Q: The target is a bacterial ApeI dehydratase-like domain-containing protein: MIKHPKLLASEISADKSECILEIYIPKEIIFFLGHFADTPILPGVVQVDWAIYFSEKLMDINKNNIRDIPQVKFTQVIFPDTQLFLSLKRENNKIRFRYFDEINIYSLGIFKI

The starting antibody Fv, numbered sequentially along each chain, is: VH: QVQLVQSGAEVKKPGASVKVSCKASGYTFWRRIIHWVRQAPGQRLEWMGWINLDDGETKYSQKFQGRVTITRDTSASTAYMELSSLRSEDTAVYYCAGTNFLLGSPRVFGYWGQGTLVTVSS VL: DIQMTQSPSTLSASVGDRVTITCRASQSIIDMVAWYQQKPGKAPKLLIYDADSLQSGVPSRFSGSGSGTEFTLTISSLQPDDFATYYCQQGLSQSPTFGQGTKVEIK

Backbone model:
């Protein structure tokens, strides 16, 4: 069962406060399996969950310390077989995340730690 | 080092068209998106549209749709912006711009051409 | 379109002054604001992106703050090179928009 995107490349700052990931979202991912659509979309809650997952994995963030997700905005849907970037930036007690490519912003938000 | 170099100033009469070029260099490869932004004297910057130099995909500002055409020559790494049916209010400096998208946003303009003054006078 | 409104339109200041320029978005843009400096006859120069991140090579006397709909650019101690026009810009929507500009002049 595939629950996470394929990580194609990553760059992590020396202090682990900034991270940019190039990811690929395979159509086989479990969140696309269902009876609703010929062209499923990546659920917004999954996008937030992946941002938290990579923050914990790559940036020394303890996900159990996450207190609040004060801002999230979804601007464009993400389809299967999409290659895009995930940016994670830590500023004090906040993590800013963005899903984007050279021309699109798909989603962005902030969570508190 | 991304570098954007534009064609020279133009003087046009109302009703004519103008075509401004923007040669891009220093990109390594990835999708090369060139934006066009203009500035009339004493006015704010105004986004006109973009083109992907590699596949020719474009998007235009609603204000300019129907009068602006953005094209490219991929082998020359050059974008062109053509504005038709010129009016005196189209007198402006026209810029091409590139983004620093790896900073986390496709709409942060870190690279600018030197600007091309287009003067439309009777 | 998301409208960006700057204040003031013109600001007179002396070398050494602290200068603050504000920008309001017509709807939340979270932190998707950039600030540019422009001198006569020159292309805009990026100063600040993501509301508070300083572009490489920009002097540390420049800083940005804000989130949601209200943003500020601050110059902590104005230098002769800083007399220019400043623009904010939202980058959230597919059609980016700019503020009307703030001209910082010698008092």
């Amino acid at each position: 069962m595939i629950k996470h995107p394929k990580l194609l490349a990553s760059e992590i700052s020396a202090d682990k406060s900034e991270c940019i990931l190039e990811i690929y979202i395979p159509k086989e991912i479990i969140f696309f399996l269902g009876h609703f659509a010929d062209t499923p979309i990546l659920p917004g809650v999954v996008q937030v969950d992946w941002a938290i997952y990579f923050s914990e994995k790559l940036m020394d963030i303890n996900k159990n310390n996450i207190r609040d997700i004060p801002q999230v905005k979804f601007t464009q849907v993400i389809f299967p077989d999409t290659q895009l970037f995930l940016s994670l930036k830590r500023e004090n007690n906040k993590i800013r995340f963005r899903y984007f490519d050279e021309i699109n912003i798909y989603s962005l938000g902030i969570f508190k730690i | 080092q991304v570098q954007l170099v534009q064609s020279g100033a133009e003087v046009k009469k109302p009703g004519a068209s103008v075509k401004v070029s923007c040669k891009a260099s220093g990109y390594t490869f990835w999708r090369r998106i060139i934006h066009w932004v203009r500035q009339a004297p004493g006015q704010r910057l105004e986004w006109m549209g973009w083109i992907n130099l590699d596949d020719g995909e474009t998007k235009y500002s609603q204000k300019f749709q129907g009068r602006v055409t953005i094209t490219r020559d991929t082998s020359a790494s050059t974008a062109y912006m053509e504005l038709s049916s010129l009016r005196s209010e189209d007198t402006a400096v026209y810029y091409c711009a590139g983004t620093n998208f790896l900073l986390g946003s496709p709409r942060v303009f870190g690279y600018w051409g030197q600007g091309t003054l287009v003067t439309v006078s009777s | 379109d998301i409208q960006m409104t700057q204040s003031p339109s013109t600001l007179s200041a002396s070398v050494g002054d602290r200068v603050t320029i504000t920008c309001r978005a017509s709807q939340s843009i979270i932190d998707m604001v950039a600030w540019y400096q422009q001198k006569p006859g020159k292309a805009p120069k990026l100063l600040i992106y993501d509301a508070d991140s300083l572009q490489s090579g920009v002097p540390s006397r420049f800083s940005g703050s804000g989130s949601g709909t209200e943003f500020t650019l601050t110059i902590s101690s104005l230098q002769p090179d800083d007399f220019a026009t400043y623009y904010c810009q939202q980058g959230l929507s597919q059609s980016p928009t700019f503020g009307q500009g703030t001209k910082v002049e010698i008092k």

A: All structures and outcomes here are model predictions rather than experimental results.

Q: Will VH S105N and VL I30V let the binder engage the target more strongly?

A: Yes, more strongly, by prediction, so this variant becomes the template. In CDR-L1, the smaller VL V30 still rests against the target's Q71, K73 and L108, while VH N105 in CDR-H3 only grazes the target, as serine did. Target K89 trades a salt bridge with VL D50 for a hydrogen bond with VL S53. Little here explains the gain.

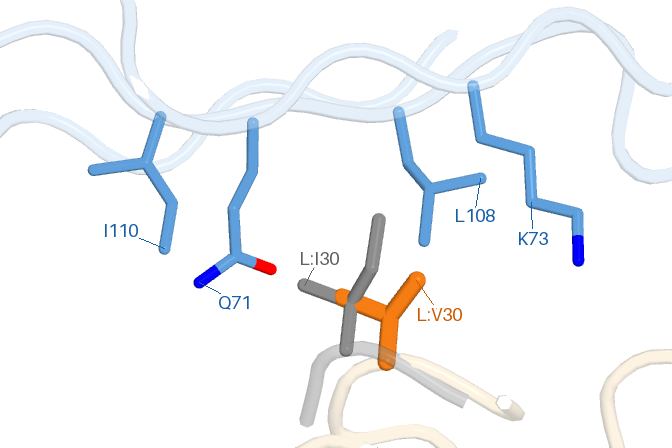
VL I30V beside target Q71, K73, L108 and I110, with the old side chain gray, the new one orange and target residues blue. The close-ups each come from a single predicted structure, whose polar contacts are dashed; the description keeps to bonds found in a majority of the models.

Q: Before I order VH W30T with VL M32A, D52S and S93E, do they hurt binding?

A: No, they are predicted to help, and all join the template. In CDR-L2, VL D52 bridged to target R96 but sat near the like-charged E91. Serine hydrogen-bonds to E91 instead, plausibly relieving repulsion. VL A32 in CDR-L1 gives up methionine's packing on target R98, I105 and L108. VH T30 in CDR-H1 and VL E93 in CDR-L3 make no lasting contact. No single change can take the credit.

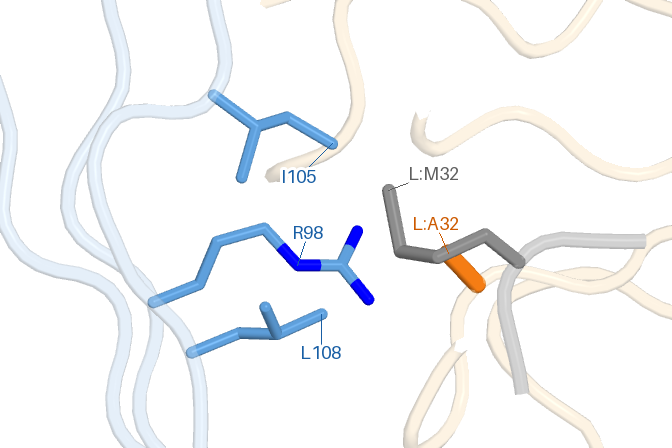
VL M32A beside target R98, I105 and L108.

Q: Do VH G104K and VL S53R strengthen binding?

A: No, predicted binding weakens, and the template stands. The CDR-H3 lysine keeps glycine's backbone bond to target R98 and adds packing on I20, S87 and F100. Both new side chains form salt bridges with target E18, but the CDR-L2 arginine presses against the positive K89. That repulsion may outweigh the gains, as may lost packing elsewhere, including VH L102 on target F85.

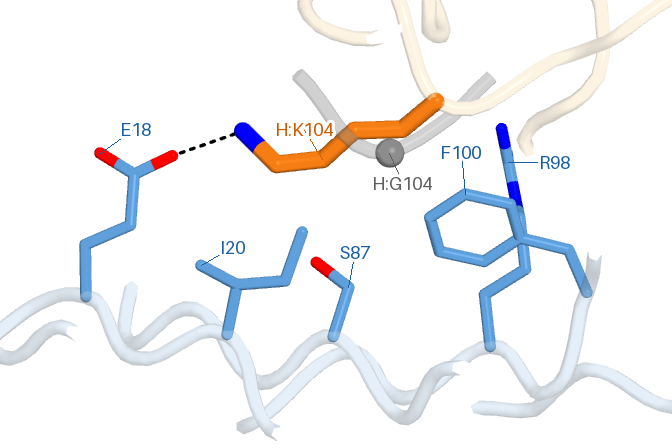
VH G104K beside target E18, I20, S87, R98 and F100.

Q: Is the variant with VH L103I and N105I expected to keep, gain or lose binding?

A: It is likely to lose binding, so neither is kept. In CDR-H3, VH I105 adds packing on target I105, but VH I103 loses leucine's backbone hydrogen bond to target K89. Isoleucine branches close to the backbone, which may restrict the loop's shape.

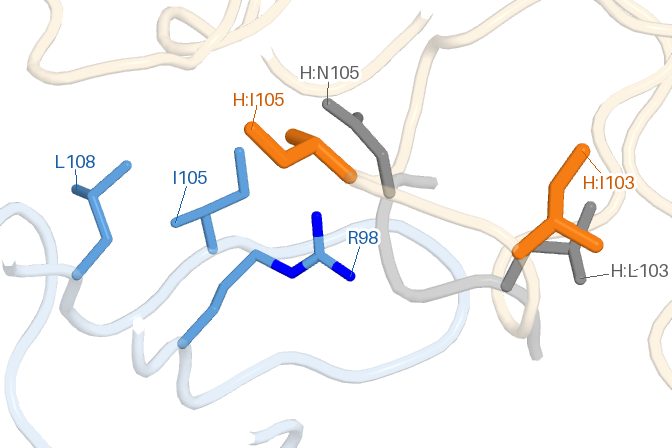
VH N105I and L103I with target R98, I105 and L108.

Q: Will VH F101Q and L103G with VL A32V and G91R give a stronger grip?

A: No, a far weaker one is predicted, and the template stays. The CDR-H3 phenylalanine lay against target F85, F100, D101 and E102, and polar glutamine abandons that patch. The pose shifts, and the backbone bonds to target K89 and R98 disappear. New contacts from VL V32 to target I105 and from VL R91, in CDR-L3, to target E102 apparently cannot compensate.

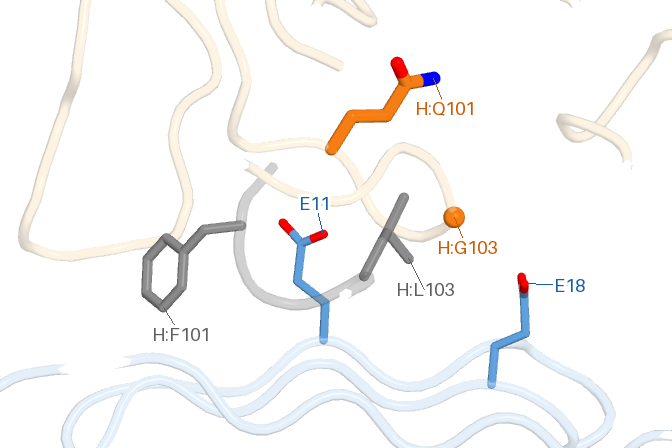
VH F101Q and L103G with target E11 and E18, the old binder laid onto the new pose.

Q: Would VH R107I and VL D50Y hurt binding?

A: No, they are predicted to be essentially neutral, and are not adopted. VH 107 in CDR-H3 swaps a hydrogen bond to the target's I103 backbone for packing on its I105. VL 50 in CDR-L2 swaps salt bridges with target K89 and R98 for ring packing on R98. The new packing may offset the lost polar contacts.

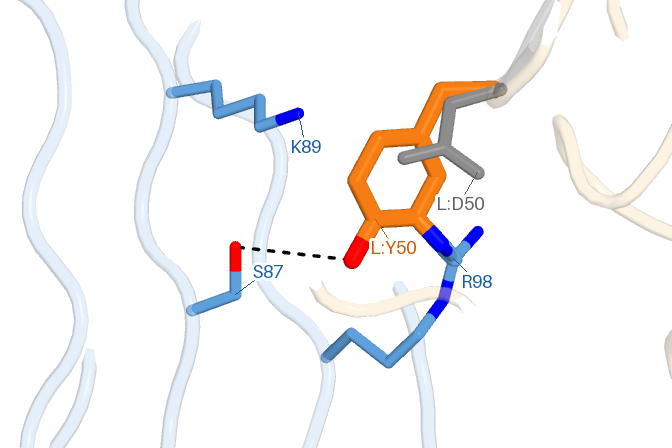
VL D50Y beside target S87, K89 and R98.

Q: Do VH F101I and P106V strengthen binding?

A: No, modelled binding gets weaker, so both are dropped. These CDR-H3 positions stay hydrophobic, yet isoleucine no longer reaches target F85 or D101, and valine misses target N104. VH L102 also leaves F85. Shape seems to matter here: phenylalanine offers a broad face, and proline stiffens the loop.

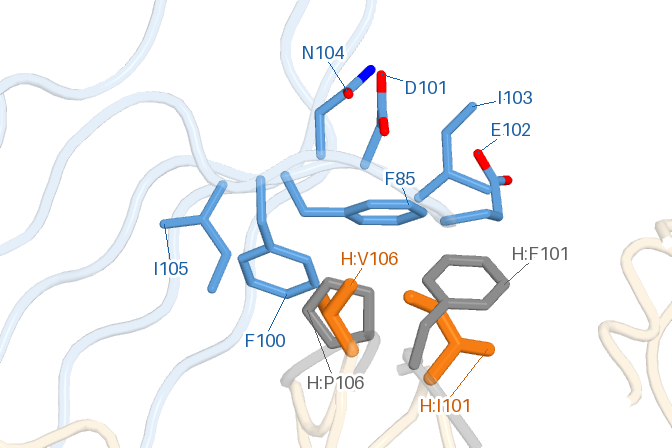
VH P106V and F101I with target F85 and F100 through I105.

Q: Should VH R107N with VL S95P keep, gain or lose binding?

A: It is likely to gain binding, and becomes the template. Asparagine merely brushes target I103, giving up arginine's hydrogen bond, and VL 95 in CDR-L3 has no stable contact before or after. The contacts don't explain the gain, though proline might steady its loop.

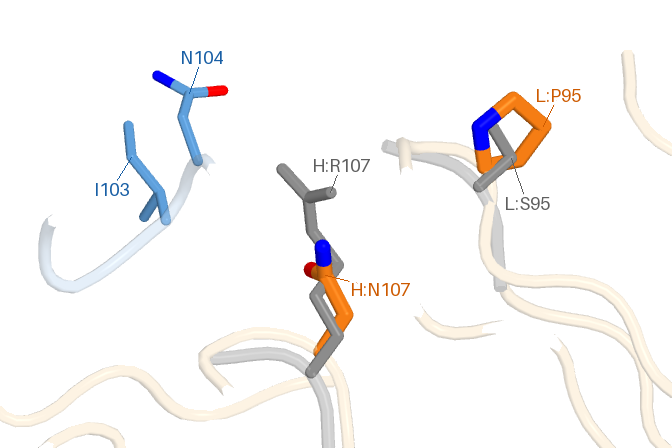
VH R107N and VL S95P with target I103 and N104.

Q: Will VH L103G and G104E with VL D50Y and L92G engage the target more strongly?

A: No, far less strongly in the prediction, and none is kept. VH E104 reaches target I20, S87 and F100, but CDR-H3 loses its backbone bonds to K89 and R98. Tyrosine hydrogen-bonds to target R98 but forfeits the salt bridges. In CDR-L3, glycine removes leucine's packing on target K73, T75, I105 and L108. Since VL D50Y also appears in a neutral variant, it is probably not the sole cause.

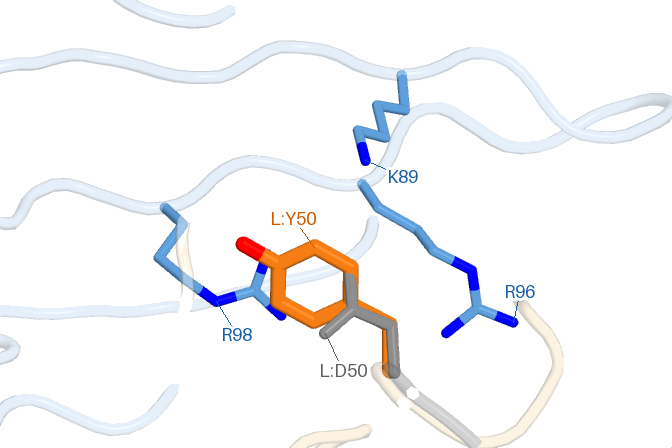
VL D50Y beside target K89, R96 and R98.

Q: Before I order VH I33H and P106F with VL S28N and G91A, do they hurt?

A: Yes, predicted binding suffers, so the template holds. The pose shifts: VH F106 lands on target F85 and F100 instead of I103 through I105, and VH F101 loses F100, suggesting the rings compete. VH H33 in CDR-H1 loses target I103, and VL N28 in CDR-L1 loses a backbone bond to target K73. VL 91 remains marginal.

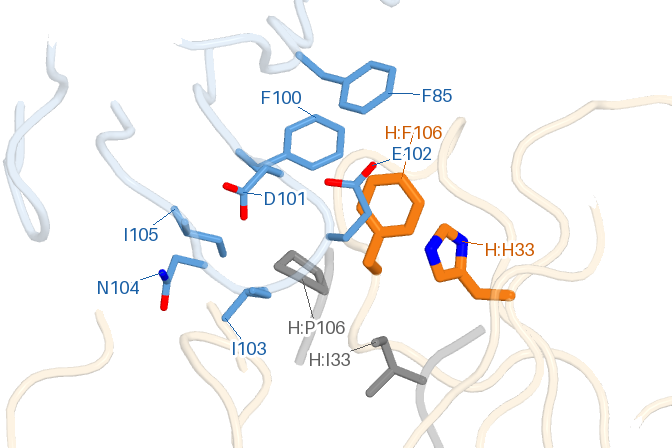
VH P106F and I33H with target F85 and F100 through I105.

Q: Do VH R31K, F101L and N105S with VL V30I strengthen binding?

A: No, computed binding weakens, and all are discarded. Lysine in CDR-H1 loses arginine's salt bridge to target E102, VH L101 misses target D101, and VH L102 slips off target F85. The two reversions add contacts, VH S105 bonding to target R98 and VL I30 spreading onto target V72, K73 and G109, but apparently too little to compensate.

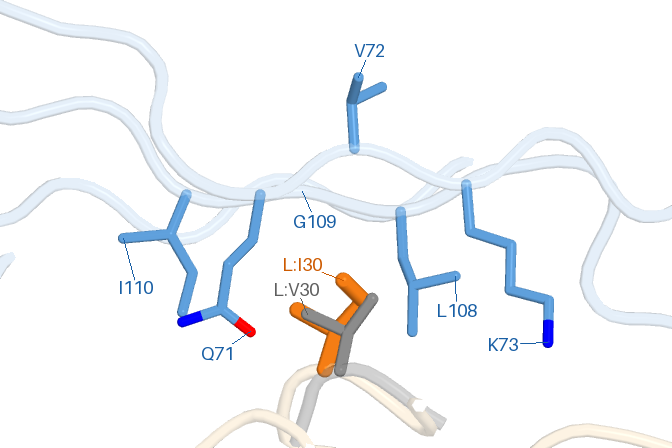
VL V30I beside target Q71 through K73 and L108 through I110.

Q: Is VH G104I with N105D expected to keep, gain or lose binding?

A: It is likely to keep it, leaving the template unchanged. CDR-H3 loses its backbone bonds to target R98 and K89, while the aspartate gains a salt bridge with R98. These may cancel out, and glycine is evidently not indispensable at VH 104.

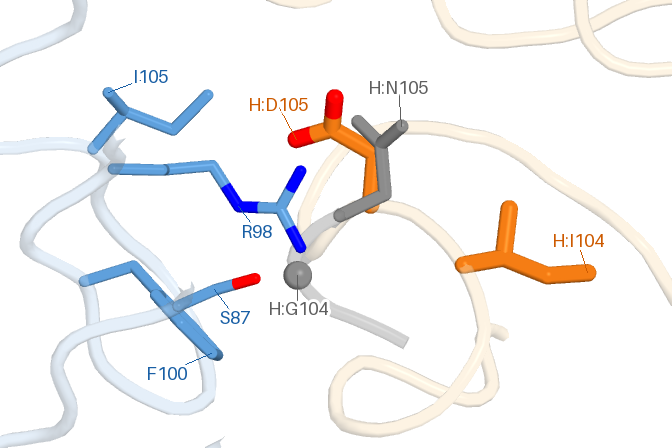
VH N105D and G104I with target S87, R98, F100 and I105.

Q: Will VH F101L and VL D50G let the binder engage more strongly?

A: No, less strongly, by prediction, so neither carries forward. Leucine again misses target D101, and VH L102 leaves target I20 and F85. Glycine surrenders the salt bridges to target K89 and R98 without offering tyrosine's packing. Either change could be responsible.

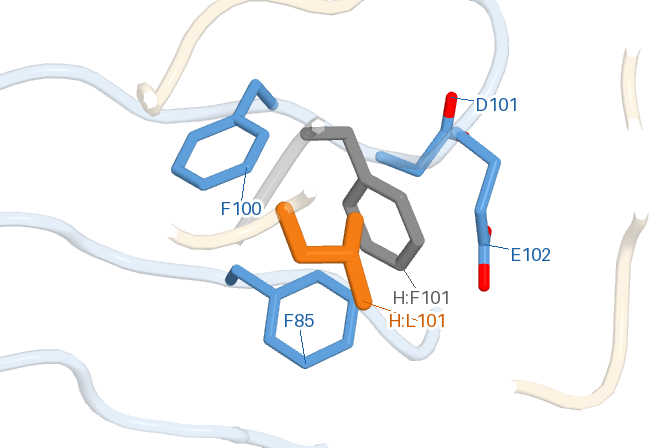
VH F101L beside target F85, F100, D101 and E102.

Q: Would VH G104Y and P106N with VL S52N and L92F hurt binding?

A: Yes, predicted binding suffers greatly, and the template stays. No reliable pose emerges, so the new contacts are unknown. The changes hit residues that bonded to target R98, E91 and R96 or packed around its I105, and disturbing so many together may be too much.

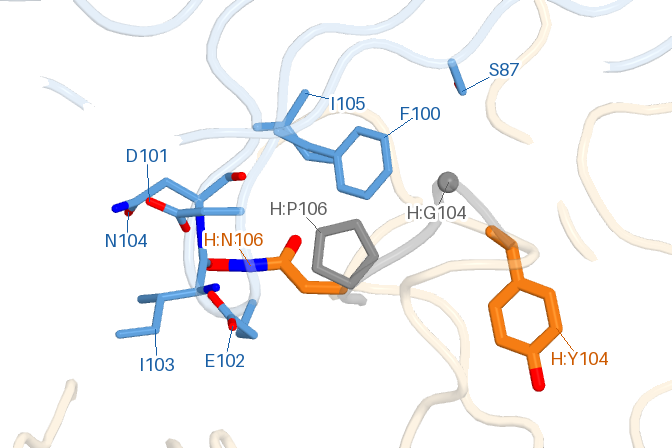
VH P106N and G104Y with target S87 and F100 through I105.

Q: Which design is best overall?

A: The template carrying VH W30T, S105N and R107N with VL I30V, M32A, D52S, S93E and S95P. Its interface is confidently modelled, and it is predicted to bind far better than the start: VH: QVQLVQSGAEVKKPGASVKVSCKASGYTFTRRIIHWVRQAPGQRLEWMGWINLDDGETKYSQKFQGRVTITRDTSASTAYMELSSLRSEDTAVYYCAGTNFLLGNPNVFGYWGQGTLVTVSS VL: DIQMTQSPSTLSASVGDRVTITCRASQSIVDAVAWYQQKPGKAPKLLIYDASSLQSGVPSRFSGSGSGTEFTLTISSLQPDDFATYYCQQGLEQPPTFGQGTKVEIK

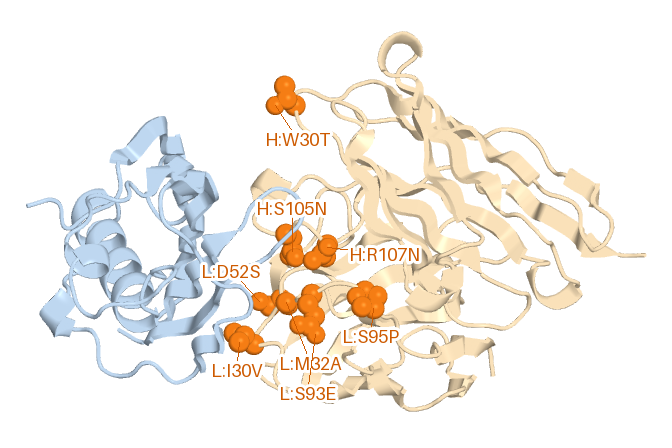
The final complex, target pale blue and binder pale orange, with changed side chains as orange spheres.

Q: What does this target want from a binder?

A: The predictions favor a well-fitted hydrophobic CDR-H3: VH F101 on target F85 and F100, VH L102 on target I20 and F85, and VH P106 against the target's E102 to I105 loop. VH I33 and W50 cover target I103, while VL V30 and L92 cover target L108.

Around that core, they favor complementary charges: VH R31 for target E102, and VL D31 and D50 for the basic patch of target K89, R96 and R98. VH L103 and G104 add backbone bonds there, and small, uncharged VL S52 suits target E91.

They disfavor replacing VH F101, L103 or P106, since every variant doing so fares worse, though always alongside other changes. Extra positive charge beside target K89 also looks risky, as does adding contacts at the cost of the packing on target F85.